A tryptophan on a β-strand was the most distinctive residue of this site on a bacterial acyltransferase. Near it lay hydrophobic side chains, an arginine, a lysine and the C-terminal tail. The binder was a nanobody. Every structure and effect on binding described here came from predicting complexes and assessing their interfaces, and none was measured.

Target: MKLMIDKKGAEIIIGDNTRIHGTCIHAQESIHIGNNCLIAANCQIVDSSGHELSFNNVKNRIKTIGKTRPIVIHDNVWIGANTFVLPGVTIGEGSVIGAGSIVVSDIPPYSIARGNPAVVIKTYPAND

Starting nanobody: EVQLVESGGGVVQPGGSLRLSCAASGSSIEHFMLYWYRQAAGIERELIATITPLSVNWLVDSVKGRFTISRDNSENTMYLQMNSLRAEDTGLYYCAAMDMESISEEEYWGQGTLVTVSS

The two are predicted to dock like this:
């Protein structure tokens, strides 16, 4: 597991009983992972694109920082291996993300999602 | 790939209990989404219970409080404990699975086990 905080004031919060296996987490603002999650190996969880495109001055691109958007992964989320979670994504409680997914948008609670881009293939309501 | 075999069905009186098993072979179910479906004669198959790799579960309202779904990864088996059975629970019960570590969208199905609730 690699935890990287690239900017002063950025934070990574990981809840209780959460297991993370050989995954990179890069925060420039905020990445919050809840309780009882499992994040399998070789995932990338990043809240920034790294650099701006800088089309008017490509040589300046390496010196910029792309816009940050916080990531929230709620409780009881399972994320399969080789999954990329993009900036600004919220993954709802109890959801299961299939291995090899690219999560570009929010995933509702109690949902099964997979693919590139990840799409919800089934949803189930929570028990009371 | 995985093969699923249901067992534990039978004839029971109203108010009785049954425990269904879904035994898997060929692959570990550790990272599988697992499901129970039932099908009464003349109607479409209904999803009644789901359990995630983290054992987060859901049961349809009509069985909530009476049925319990569980998994035992060491036995490679999923269970459905059915209590307070009613005549409307009669049907063919199927287990199904999807491997969340595979990029394949394939769903695996058992052949079904019959539950009959009658006086």

Numbering is sequential along each chain and follows no antibody scheme. In the starting model, all three CDRs met that tryptophan, target W78. Each variant was made from the baseline, the best design up to that point.

## Variant 1: W58N

With W58N in CDR2, computed binding went down. The binder's tryptophan had rested against target Y124 and P125 and hydrogen-bonded to the P125 backbone. The variant could not be placed reliably, so what asparagine did there was unclear, and the starting design remained the baseline.

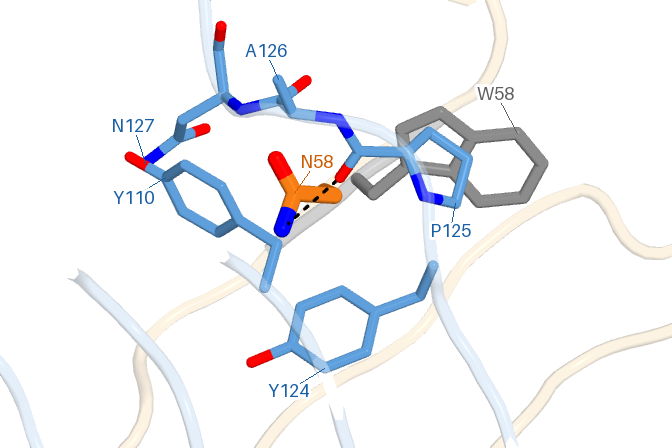
W58N near target Y124 and P125, with the old side chain gray, the new one orange and target residues blue. Only one of the repeated predictions is pictured each time, with dashes for its possible hydrogen bonds; a bond that most other predictions lack is treated as absent in the text.

## Variant 2: L59Y/S104E

The predicted effect of L59Y/S104E was negative. Binder L59 in CDR2 and S104 in CDR3 had made backbone hydrogen bonds to target N127 and R114, respectively. Such bonds can survive a change of side chain, and without a trustworthy model the contacts offered no explanation.

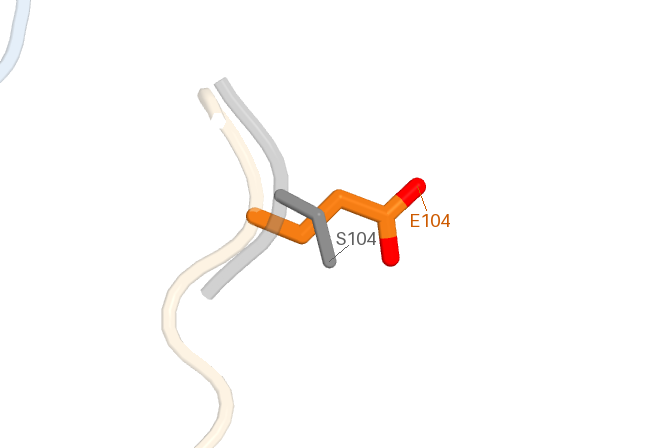
S104E, with no target residue close enough to be drawn.

## Variant 3: W58L

W58L also took computed binding down. Leucine kept this CDR2 position hydrophobic, though its side chain could not donate a hydrogen bond to target P125. The binding geometry was uncertain, but hydrophobicity alone seemed not to be what the position needed.

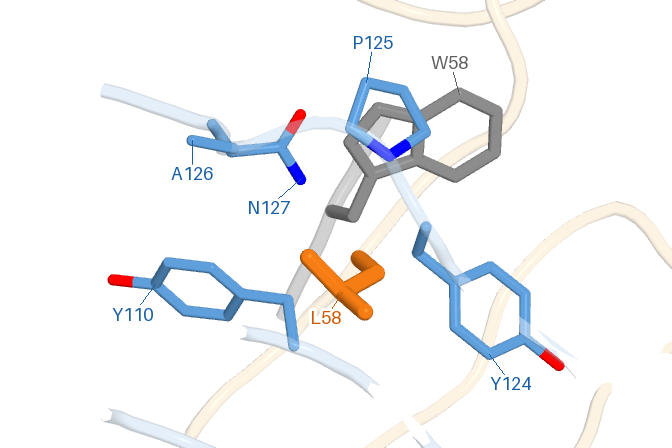
W58L beside target Y124, P125 and A126.

## Variant 4: H31F/Y35L

Two CDR1 mutations, H31F/Y35L, together had a negative predicted effect. Binder H31 had lain against target W78, and binder Y35 against target I112 and K122. Both replacements removed polar groups, but no dependable complex emerged, and this variant could not separate their effects.

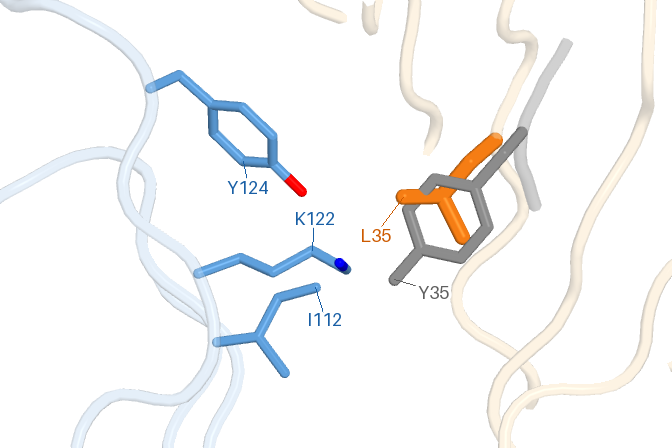
Y35L with target I112, K122 and Y124.

## Variant 5: L54Q

Computed binding fell with L54Q. The CDR2 leucine had nestled among target L38, N76, V77 and W78. Glutamine's placement was unresolved, though a polar amide probably suited this largely nonpolar patch poorly.

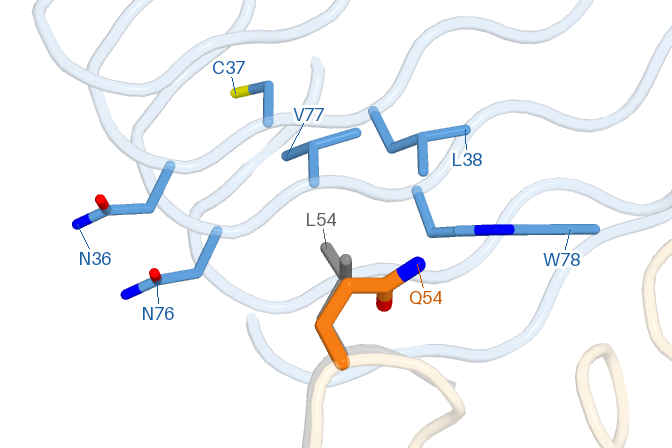
L54Q laid onto the baseline pose, near target L38, N76, V77 and W78.

## Variant 6: L54W/I103A

L54W/I103A lowered computed binding and left the pose in doubt. Tryptophan may have been too bulky for the leucine's place beside target L38 and W78. Binder I103 in CDR3 had only grazed target A99, but a cost from shortening it could not be excluded.

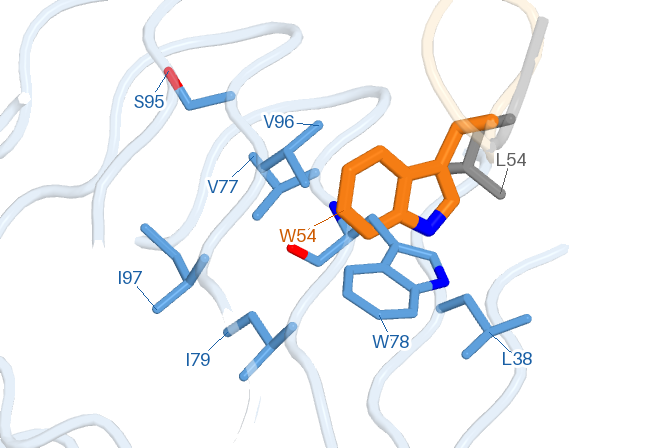
L54W superimposed on the baseline pose, with target L38, W78 and V96.

## Variant 7: D99Q/M100Q

For D99Q/M100Q in CDR3, the predicted effect was negative. Binder M100 had contacted target W78, V96, I112 and R114 and shared a backbone hydrogen bond with target A99, while the backbone of binder D99 bonded to target R114. Losing methionine's nonpolar packing was a plausible cause, although the mutations came together and gave no reliable pose.

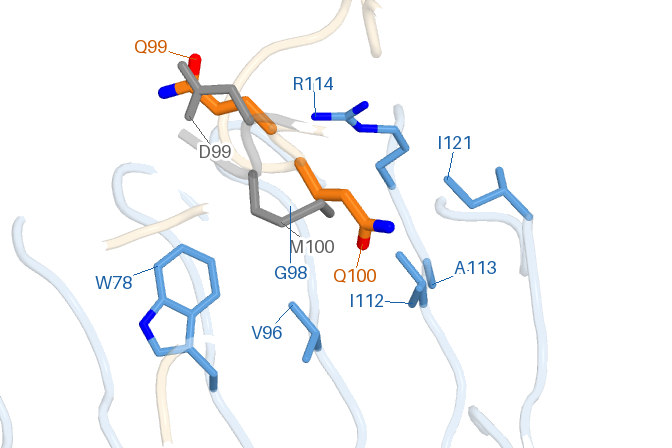
D99Q/M100Q laid onto the baseline pose, among target W78, V96, I112 and R114.

## Variant 8: V56Y

V56Y sent computed binding down. This CDR2 valine had sat against target N76 and Y110. A large aromatic ring may have been hard to accommodate there, but the model was too uncertain to show it.

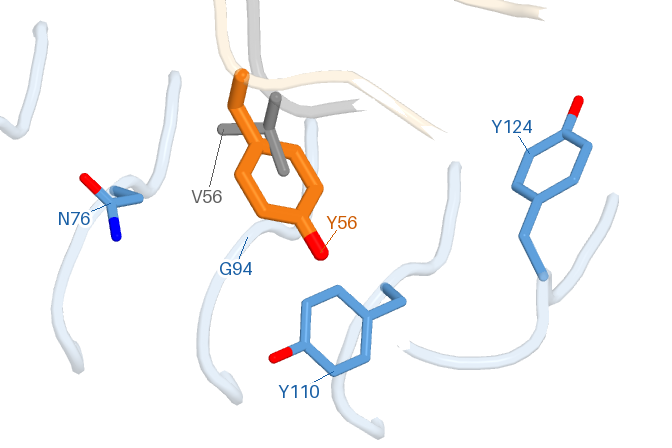
V56Y near target N76, Y110 and Y124.

## Variant 9: P53N

P53N had a negative predicted effect. The proline had pressed against target W78 and V96, whereas asparagine could not be located with confidence. The mutation presumably cost both nonpolar contact and backbone restraint in CDR2.

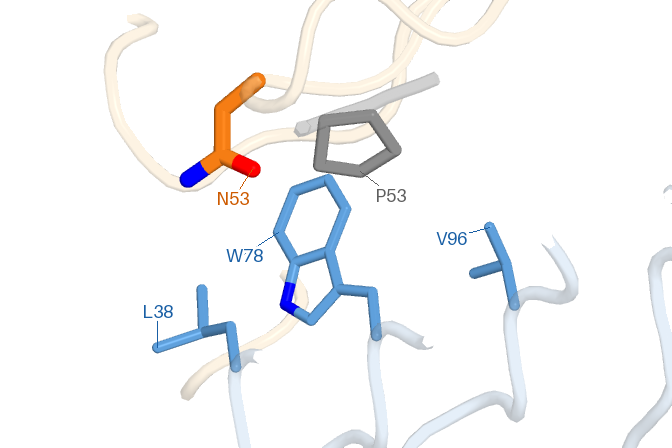
P53N beside target L38, W78 and V96.

## Variant 10: M33R

Computed binding went down with M33R in CDR1. Methionine had covered target V96 and I112. No convincing pose was found, but arginine would likely have brought a positive charge onto hydrophobic surface close to target K122.

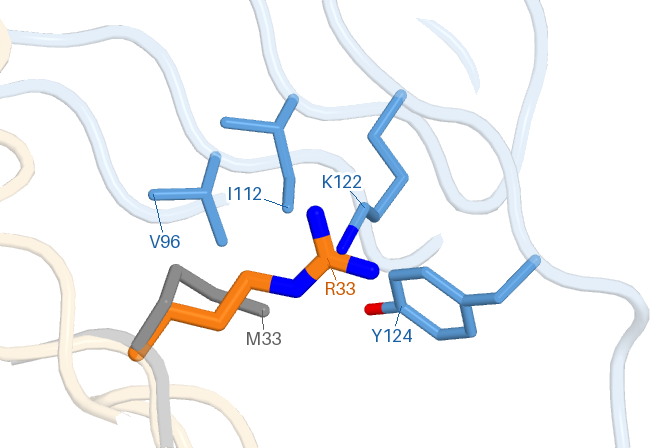
M33R overlaid on the baseline pose, with target V96, I112 and K122.

## Variant 11: H31D/N57P

The pair H31D/N57P was negative in its predicted effect. Binder H31 had touched target W78, and binder N57 in CDR2 had hydrogen-bonded to target N127 through both backbone and side chain. A charge beside the indole or a proline-distorted loop could have been responsible, and the ambiguous model settled neither.

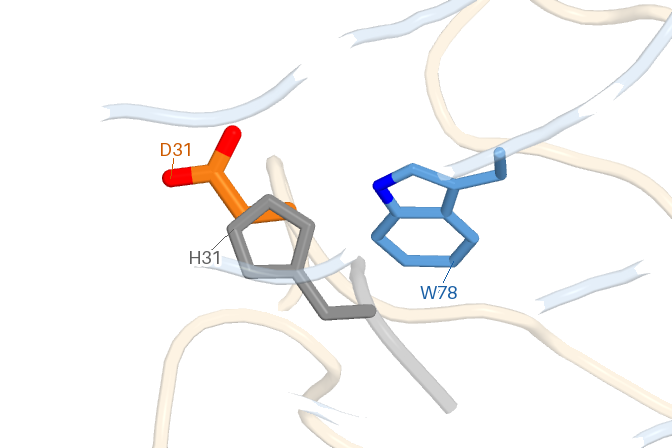
H31D next to target W78.

## Variant 12: Y35L

On its own, Y35L brought computed binding down, so it was unfavorable even without H31F. The pose was again unreliable. The shorter leucine may have lacked tyrosine's reach toward target I112 and K122, and the starting design was still the baseline.

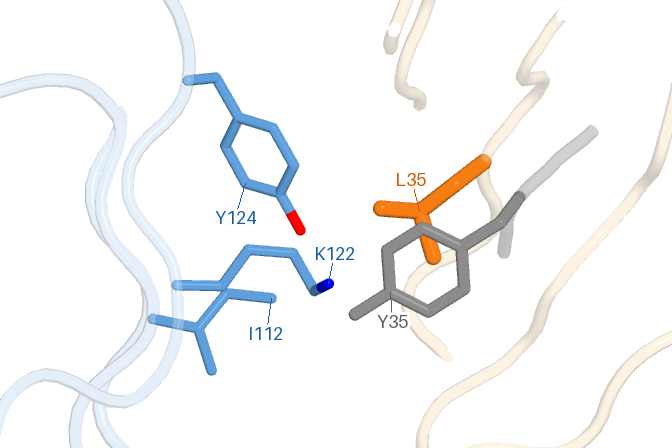
Y35L near target I112, K122 and Y124.

## Variant 13: N57V/M98E

With N57V/M98E, computed binding went up. In CDR2, V57 gave up the hydrogen bonds to target N127 and kept no consistent target contact, while neighboring W58 gained packing against target A126. In CDR3, methionine's packing on target I121 gave way to glancing contacts between glutamate and target I112, I121 and K122. An acid near that lysine may have helped, but neither mutation was tested alone. Both entered the baseline.

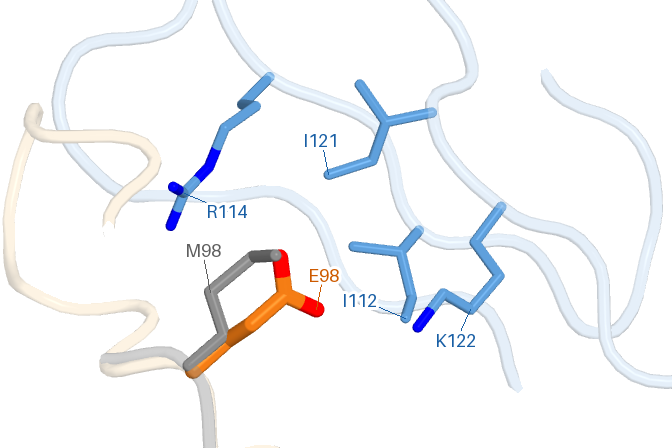
M98E among target I112, R114, I121 and K122.

## Variant 14: P53Y

On the new baseline, the predicted effect of P53Y was strongly negative. No credible pose showed what replaced proline's contacts with target W78 and V96. Since asparagine had also lost ground here, the compact, rigid ring of proline probably mattered.

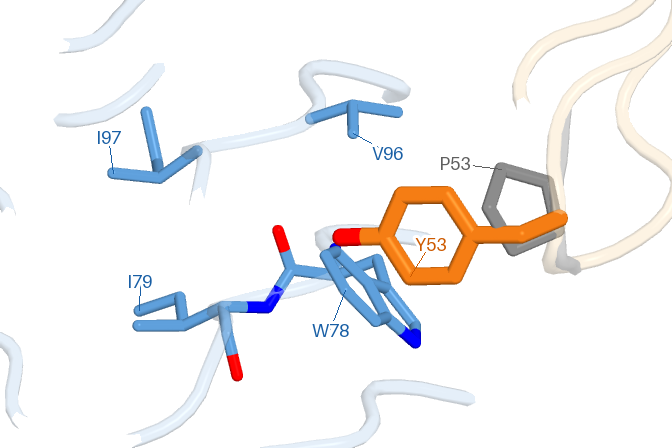
P53Y laid onto the baseline pose, near target W78 and V96.

## Variant 15: E101A

E101A in CDR3 raised computed binding. Glutamate had leaned on target W78, whereas alanine only brushed target W78 and A99. Elsewhere, binder E98 formed a salt bridge with target K122, and binder Y35 lost its packing on target I112. Removing a charge from beside the indole may have let the loop settle more favorably. The mutation was carried forward.

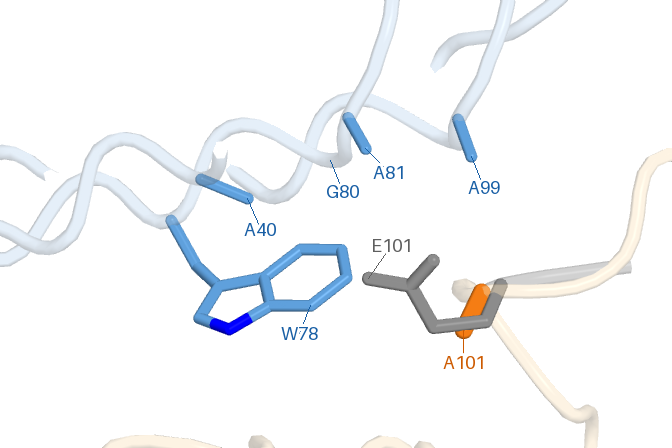
E101A with target W78 and A99.

## Variant 16: S102Y

Computed binding dropped with S102Y in CDR3. The backbone hydrogen bond to target R114 persisted, but the ring added no contact, and binder W58 lost its packing against target A126. These changes did not clearly explain the result. The baseline kept serine.

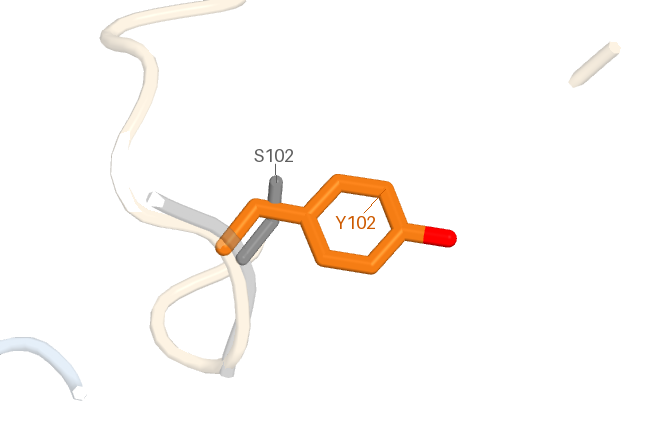
S102Y, with no target residue near enough to appear.

## Variant 17: W58G

The predicted effect of W58G was strongly positive, and it joined the baseline. Tryptophan's packing on target Y124, P125 and A126 and its hydrogen bond to P125 gave way to faint contacts with target Y124, P125 and N127. Binder framework residue Y37 regained the hydrogen bond to target K122 seen in the starting model. Because asparagine and leucine had both been unfavorable, albeit on an earlier baseline, the benefit may have required glycine's backbone freedom or the complete removal of the side chain.

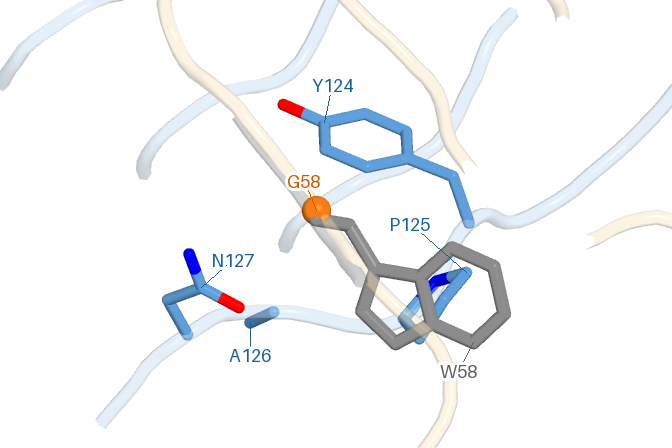
W58G beside target Y124, P125, A126 and N127.

## What the predictions favored

The best design carried N57V/W58G/M98E/E101A. Its computed binding was far above that of the start, and its interface was modelled with confidence.

Final nanobody: EVQLVESGGGVVQPGGSLRLSCAASGSSIEHFMLYWYRQAAGIERELIATITPLSVVGLVDSVKGRFTISRDNSENTMYLQMNSLRAEDTGLYYCAAEDMASISEEEYWGQGTLVTVSS

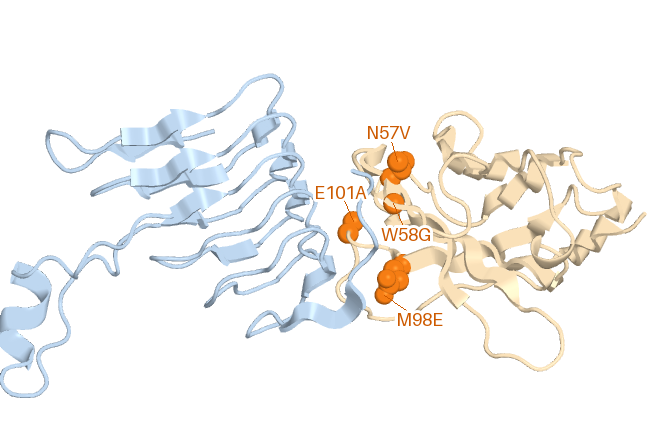
The whole final complex, with the target pale blue, the binder pale orange and side chains that differ from the start as orange spheres.

The predictions favored a nonpolar core of binder M33, P53, L54 and M100 over target L38, W78, V96 and I112. That meant a rigid proline at 53, a medium-sized aliphatic residue at 54 and flexible hydrophobic chains at 33 and 100. Binder H31, Y35 and a compact V56 flanked this core, and binder T50 and T52 lay against target Y124.

Around it, the models favored polar partners for the target's basic residues. Target K122 took salt bridges from binder E98 and E107 and a hydrogen bond from binder Y37. Target R114 was held by the CDR3 backbone at 99, 102 and 104, and target N127 by the backbone of binder L59.

Small residues were preferred at two binder positions, glycine at 58 and alanine at 101, even at the expense of direct contact. The predictions argued against polar or charged replacements in the core, aromatic bulk at binder positions 53, 56 and 102, leucine at 35, and asparagine or leucine at 58.